The target is a putative bacterial pterin-4-alpha-carbinolamine dehydratase, or possibly one domain of it.

Target sequence: MPETLNPQQFNDLDNWDVDEKGQKISRSFKFKDFKEAWAFMSKCADYAEKMDHHPEWSNVYNKVEVTLTTHDAGGLTQKDLHLAQAMNSFSG

Starting nanobody, numbered sequentially along the chain: QVQLVESGGGLVQPGGRLRLSCAASGFTLSKYLVQWYRQSPGTERELVAAIFPGPDDTDYGDSVKGRFTISRDNAKTTVYLEMNSLKPEDTATYYCSAIRGFSQYWGRGTQVTVSS

In silico complex, binder last:
Amino acid sequence: MPETLNPQQFNDLDNWDVDEKGQKISRSFKFKDFKEAWAFMSKCADYAEKMDHHPEWSNVYNKVEVTLTTHDAGGLTQKDLHLAQAMNSFSG
Amino acid sequence: QVQLVESGGGLVQPGGRLRLSCAASGFTLSKYLVQWYRQSPGTERELVAAIFPGPDDTDYGDSVKGRFTISRDNAKTTVYLEMNSLKPEDTATYYCSAIRGFSQYWGRGTQVTVSS
């Protein structure tokens, strides 16, 4: 079983919201246009595939909504933290 | 002039070790996600390791976890990849990348060959 992380381990993670139960984190990203949103999503998708951890997400024009959780663990793991950190780096 | 330059590759026997360097020229890496990738002819490029800006958190591909360590120097101009217990499967061209938003830099690569 992957080890779950406490919500406090996400305190230094910029711009992500931890849900009430400490089981999911989420963030909304907004870009200049669709091309920027797609470029961001493409970088995220590459990281996600190569590190074998994938987001729940949606895109409408220049907005990307992201939720991260580790279903097998029933909560947040280090994989969620790392993917969120990568997404922050890809967004600027 | 802004660039990334990899060094430290070479020929090594199985079980050996190497240290790769990724040096930034004309900028610092303090706010960049730095990643090491590798690629052999006829294969897809593989993400080997990442070091995140700020608290030095790191992530690794499954094939190298426990054997490779990514780190950066105190001046934030160089990122290292320490490669231990090298196997023939680790033979590849190794590239570093630095990314922050839509700014991305790549090195030209350094060859690592693990052969008896």

Every structure and every effect on binding described here comes from a computed prediction rather than a measurement.

The first trial, L33F in the nanobody's CDR1, is predicted to be harmful. Leu33 rests against the target's Ser89 and Phe90, and the larger phenylalanine reaches target Tyr47 and Ala86 as well. Elsewhere, though, binder Leu47 and Asp59 come away from target Met51, and binder Thr58 loses its backbone hydrogen bond to target His82. The rigid ring may be propping the surfaces apart. The starting design remains the baseline.

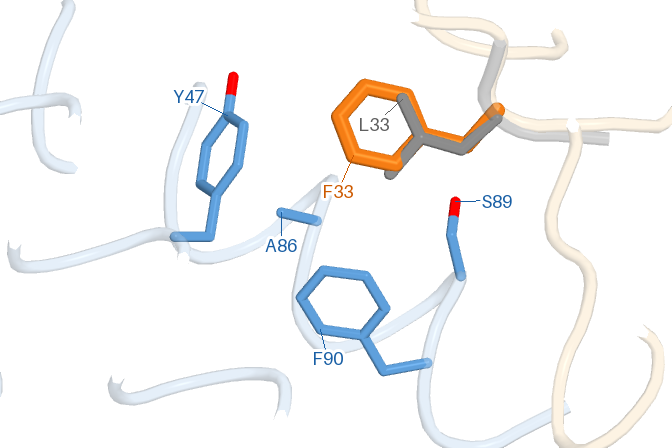
L33F beside target Tyr47, Ala86, Ser89 and Phe90, with the old side chain in gray, the new one in orange and the target's residues in blue. In every panel, a dashed line is a polar contact in that particular model; some don't hold up in repeat predictions, and the text doesn't count them.

Next comes T58P in CDR2, which is computed to be favorable. Proline keeps the backbone hydrogen bond that threonine makes to target His82. The neighboring binder Asp57 picks up a hydrogen bond to target Gln78 and a backbone one to His82, while binder Ile99 leaves target Lys43. Since proline restricts the backbone, it plausibly holds this stretch in a shape that suits the target's helix. T58P joins the baseline.

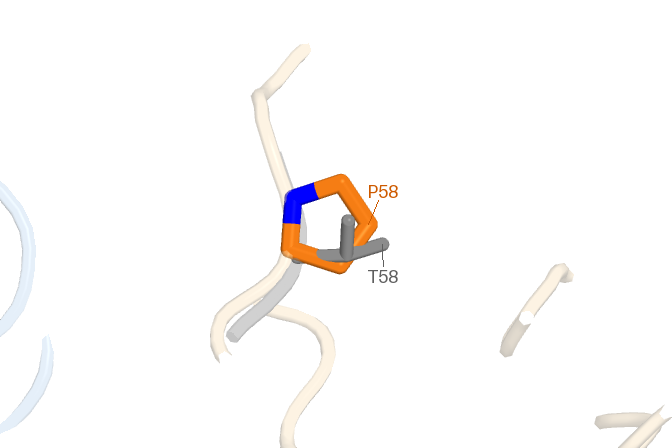
T58P in close-up, with no target residue near enough to be drawn.

A50V, also in CDR2, is predicted to be harmless but brings no gain. Alanine and valine both sit against the target's Tyr47, so there seems to be room for a slightly larger hydrophobic group. A new hydrogen bond from the binder's framework Tyr37 to target Asp46 makes no evident difference, and the baseline keeps Ala50.

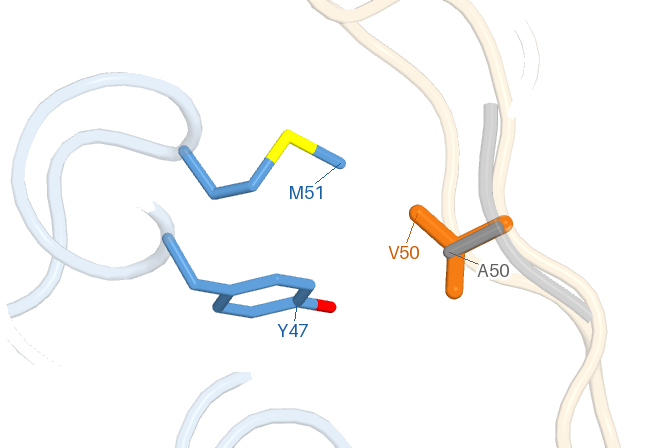
A50V with target Tyr47 and Met51.

The CDR3 replacement G101Y is computed to be strongly unfavorable. Gly101 works through its main chain, hydrogen bonding to target Lys43 and to the backbone of target Ser89. With tyrosine, the complex can no longer be modelled with confidence, so there are no new contacts to read. Such a close approach probably needs glycine's small size or its unusual backbone angles. Glycine stays.

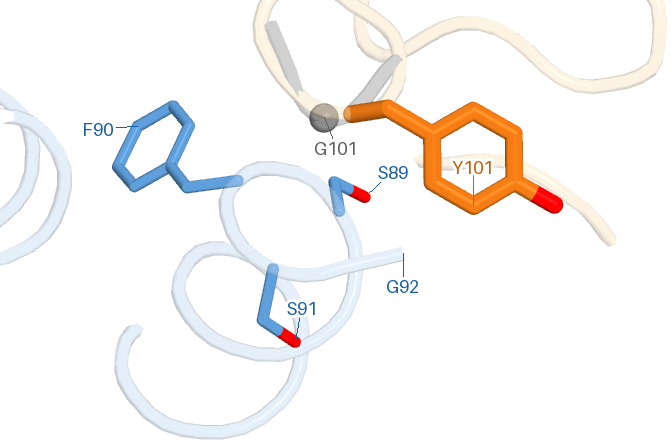
G101Y next to target Ser89, Phe90, Ser91 and Gly92.

A trial combining A50P and D56A in CDR2 with R100N in CDR3 is predicted to be very harmful. Pro50 only grazes the target Tyr47 that alanine sits against. Ala56 meets target Leu81, where aspartate has no consistent partner, and Asn100, like the arginine before it, stays at the fringe near target Ser89. Binder Leu47 also loses target Lys50 and Met51, and binder Asp57 loses its bond to Gln78. Proline may distort the strand at position 50, but the replacements cannot be judged separately, and none is kept.

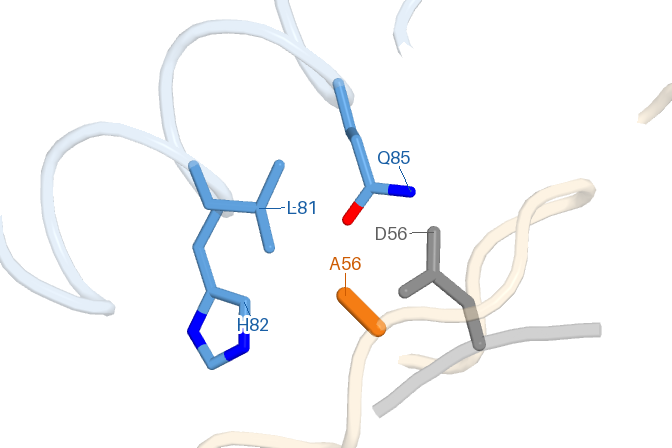
D56A with target Leu81, His82 and Gln85.

For D57A in CDR2, the computed effect is neutral. Alanine gives up the hydrogen bond to target Gln78 and retains the backbone bond to target His82. This suggests that the Gln78 bond is worth little, as is common for polar contacts that compete with water. Asp57 remains in the baseline.

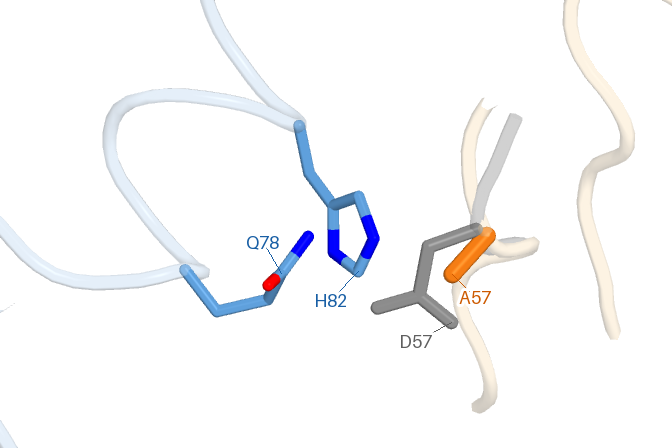
D57A near target Gln78 and His82.

F52P, in the same loop, is predicted to be severely harmful. The ring of binder Phe52 lies across the target's Tyr47, His82, Gln85 and Ala86, and the proline variant yields no reliable binding arrangement. Proline cannot cover that surface, and placing it directly before binder Pro53 may also bend the loop out of shape. The baseline is unchanged.

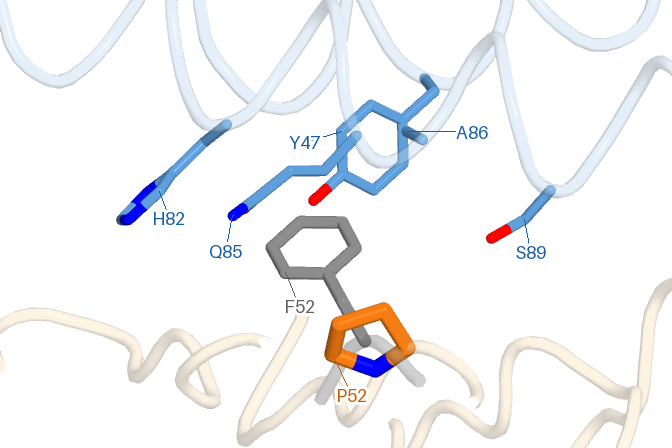
F52P against target Tyr47, His82, Gln85, Ala86 and Ser89.

Together, L33M, F52T and D56S are computed to be highly unfavorable. In the baseline, binder Leu33 touches target Ala86, Ser89 and Phe90, binder Phe52 covers the adjoining patch, and binder Asp56 has no lasting contact. The variant cannot be placed on the target with any certainty. Losing the ring at 52 is a natural suspect after F52P, though this trial does not isolate it. All three are dropped.

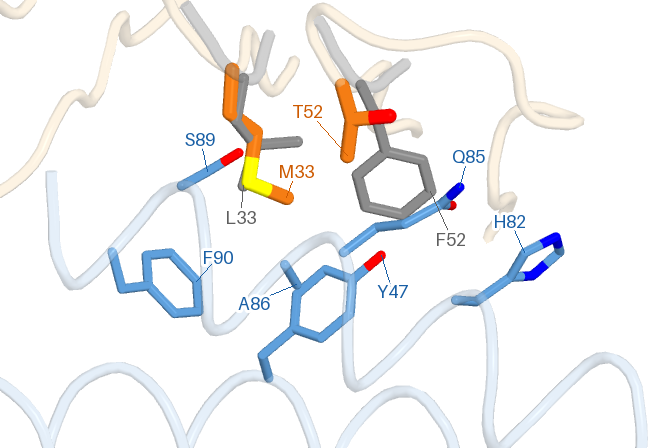
L33M and F52T with target Tyr47, His82, Gln85, Ala86, Ser89 and Phe90.

Back in CDR3, F102L is predicted to be harmless, with no benefit either. Phenylalanine leans on the target's Phe31, Glu36 and Ala39, whereas leucine reaches only Glu36. Giving up that packing at no apparent cost implies that the ring contributes little overall. The baseline keeps Phe102.

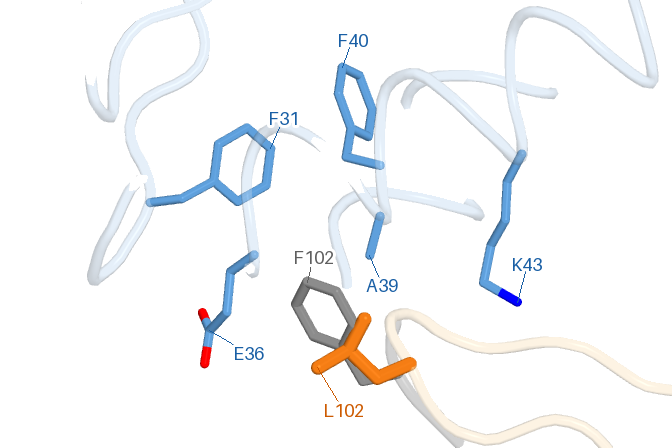
F102L beside target Phe31, Glu36, Ala39, Phe40 and Lys43.

The next trial makes F52Y, P53T and D56H in CDR2, and the set is computed to be very unfavorable. Tyr52 still lies on target His82, Gln85 and Ala86, and now hydrogen bonds to target Tyr47. Thr53 skims target Ser89 much as proline does, and His56 finds new contacts with target Asp12, Leu81 and Gln85.

Against those additions, binder Pro58 loses its backbone bond to His82, binder Asp57 its bond to Gln78, and binder Leu47 its contact with target Met51. The loop may be gaining contacts at the expense of its seating, but no single replacement can be blamed. None is carried forward.

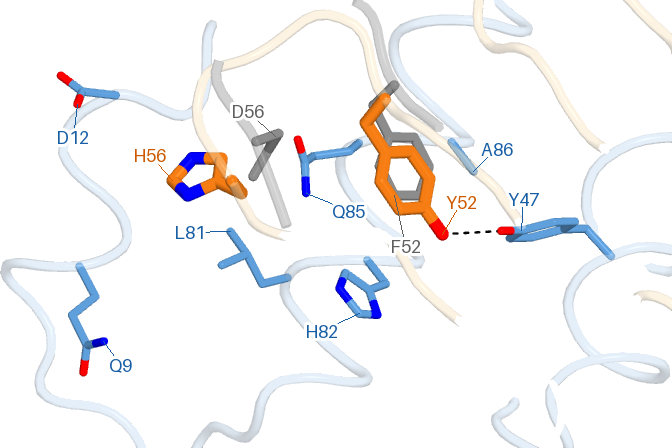
F52Y and D56H among target Gln9, Asp12, Tyr47, Leu81, His82, Gln85 and Ala86.

R100K in CDR3 is predicted to be very harmful. Arg100 only brushes target Ser89 and lysine preserves the positive charge, yet the variant has no dependable modelled complex. The contacts do not explain this. Arginine might support the loop's own shape, and it stays in the baseline.

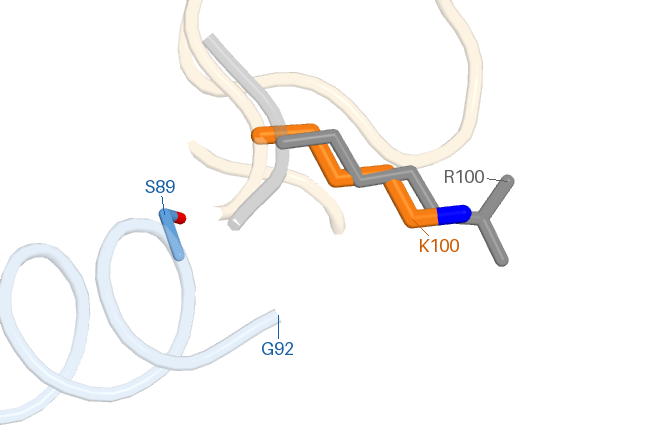
R100K near target Ser89 and Gly92.

With P53R in CDR2, the computed effect is strongly unfavorable. Pro53 makes only glancing contact with target Ser89, but with arginine the nanobody finds no well-defined position on the target. One possibility is that proline shapes the turn that presents binder Phe52, and another is that a long, charged side chain does not fit here. Pro53 is retained.

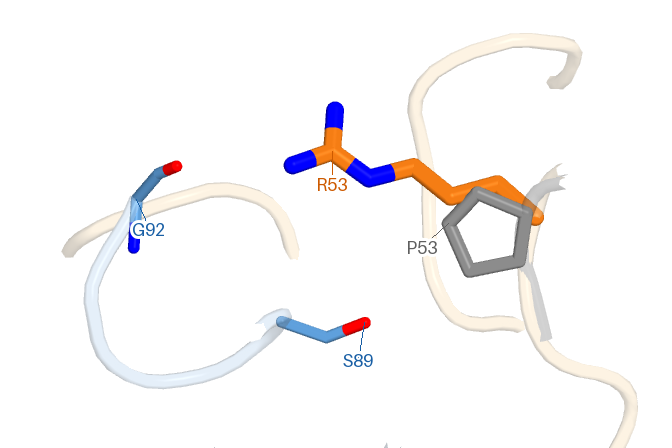
P53R, laid onto the earlier design's pose, with target Ser89 and Gly92.

F102N in CDR3 is predicted to be helpful. Asparagine abandons the ring's packing on target Phe31, Glu36 and Ala39 and comes only lightly against Glu36 and Lys43, while binder Ile99 regains its contact with Lys43. Given that leucine is neutral here, shrinking the side chain a little is not enough. A small polar group may be more comfortable beside these charged target residues, or may let the loop settle better. F102N enters the baseline.

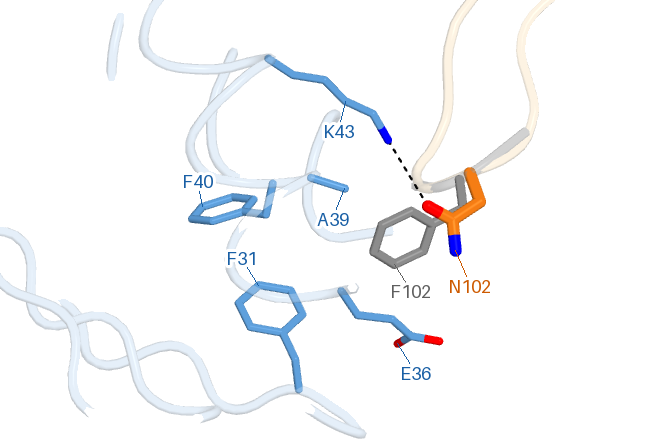
F102N with target Phe31, Glu36, Ala39, Phe40 and Lys43.

G101L, one position earlier, is computed to be severely unfavorable. The baseline's glycine makes backbone hydrogen bonds to target Lys43 and Ser89, and leucine, like tyrosine, leaves no trustworthy model of the complex. An aliphatic and an aromatic side chain giving the same result supports the idea that this spot tolerates no bulk. Gly101 is kept.

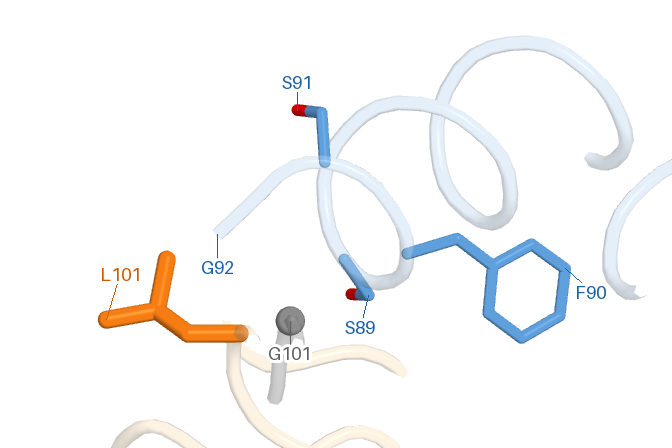
G101L, laid onto the earlier design's pose, beside target Ser89, Phe90, Ser91 and Gly92.

On its own, L33M in CDR1 is predicted to be harmless, without being an improvement. Methionine covers the same target Ala86, Ser89 and Phe90 as leucine, though binder Ile99 slips off target Lys43. A flexible chain apparently adapts to this site better than phenylalanine's ring. The result also makes L33M a less likely cause of the earlier loss alongside F52T and D56S. The baseline stays as it is.

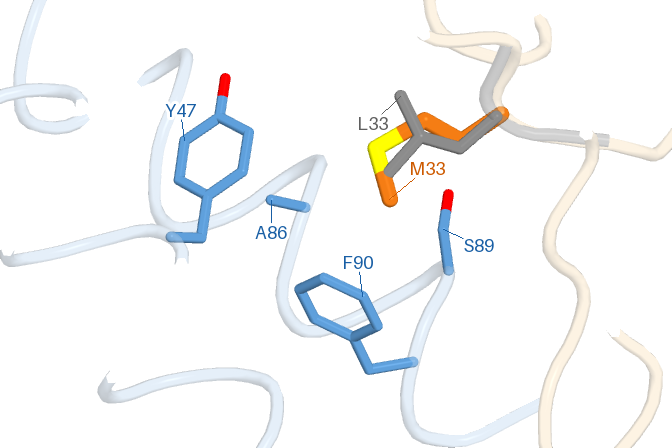
L33M against target Tyr47, Ala86, Ser89 and Phe90.

A trial joining L33M with P55N in CDR2 and S103T in CDR3 is computed to be favorable. Met33 keeps leucine's contacts, and neither serine nor threonine at 103 engages the target consistently. Asn55 hydrogen bonds to target Gln85, where proline merely skirts target Asp12. Binder Asp57 exchanges its Gln78 bond and its backbone bond to His82 for other hydrogen bonds to His82 and Gln85, and binder Ile99 leaves target Lys43.

Because L33M alone is neutral, the gain presumably involves the other replacements. The new bond from Asn55 is an appealing explanation, but P55N is never tested alone. All three pass into the baseline.

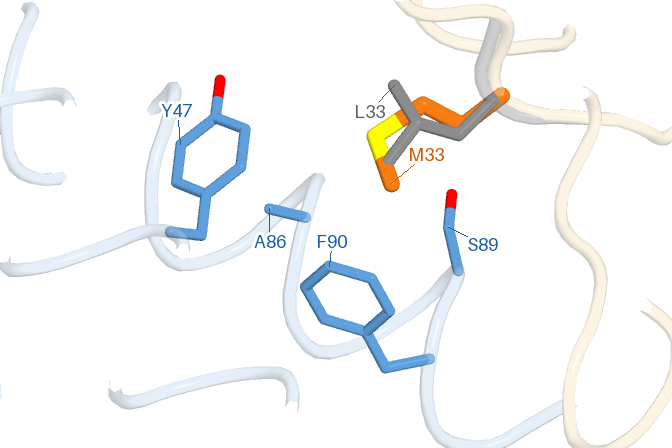
L33M with target Tyr47, Ala86, Ser89 and Phe90.

D57P in CDR2 is predicted to be harmful. Asp57 now hydrogen bonds to target His82 and Gln85, while proline offers only a backbone bond to His82. Binder Asn55 also loses its bond to Gln85, and binder Asp56 takes up that partner instead. As alanine is tolerated at 57 on an earlier baseline, the cost may come from proline's constraint next to Pro58, or from aspartate mattering more in the rearranged loop. Asp57 stays.

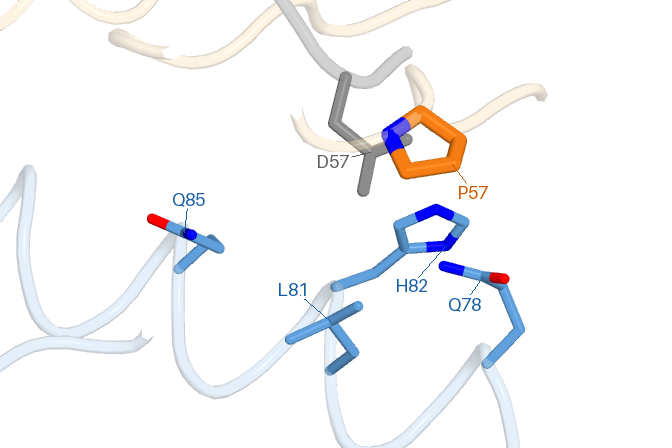
D57P near target Gln78, Leu81, His82 and Gln85.

The best design overall carries L33M, P55N, T58P, F102N and S103T. It is predicted to be a large improvement on the starting nanobody, and its interface is modelled with confidence.

Final sequence: QVQLVESGGGLVQPGGRLRLSCAASGFTLSKYMVQWYRQSPGTERELVAAIFPGNDDPDYGDSVKGRFTISRDNAKTTVYLEMNSLKPEDTATYYCSAIRGNTQYWGRGTQVTVSS

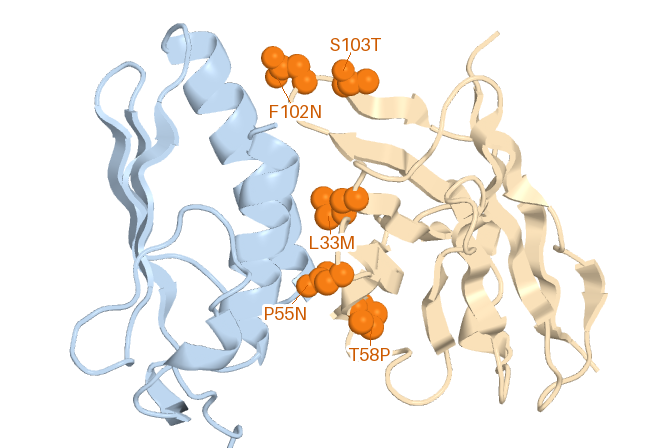
The whole final complex, with the target in pale blue, the binder in pale orange and the side chains that differ from the start as orange spheres.

For this target, the predictions favor a binder that covers the helical surface formed by Tyr47, Lys50 and Met51 together with His82, Gln85, Ala86, Ser89 and Phe90. On the nanobody, that means leucine or methionine at 33, a small hydrophobic residue at 50 and phenylalanine at 52. Binder Tyr37, Leu47 and Ile99 add packing, although none is varied in these trials.

The polar side of the modelled interface centers on target His82 and Gln85, which are met by binder Asn55, Asp57 and the backbone of Pro58. Binder Asp59, also untested, bonds to target Tyr47 and His82. In CDR3, the predictions favor glycine at 101 for its backbone bonds to target Lys43 and Ser89, and small, polar asparagine at 102. Binder Pro53 and Arg100 are best retained despite their slight contact with the target.

The changes to avoid, by the same predictions, are bulk at 101, phenylalanine at 33, loss of the ring at 52 and proline at 57. Extra contacts are a poor guide when they come with a loosened hold on target Met51 and His82. Binder Asp62 also remains close to the like-charged target Asp52, a possible repulsion that no trial examines.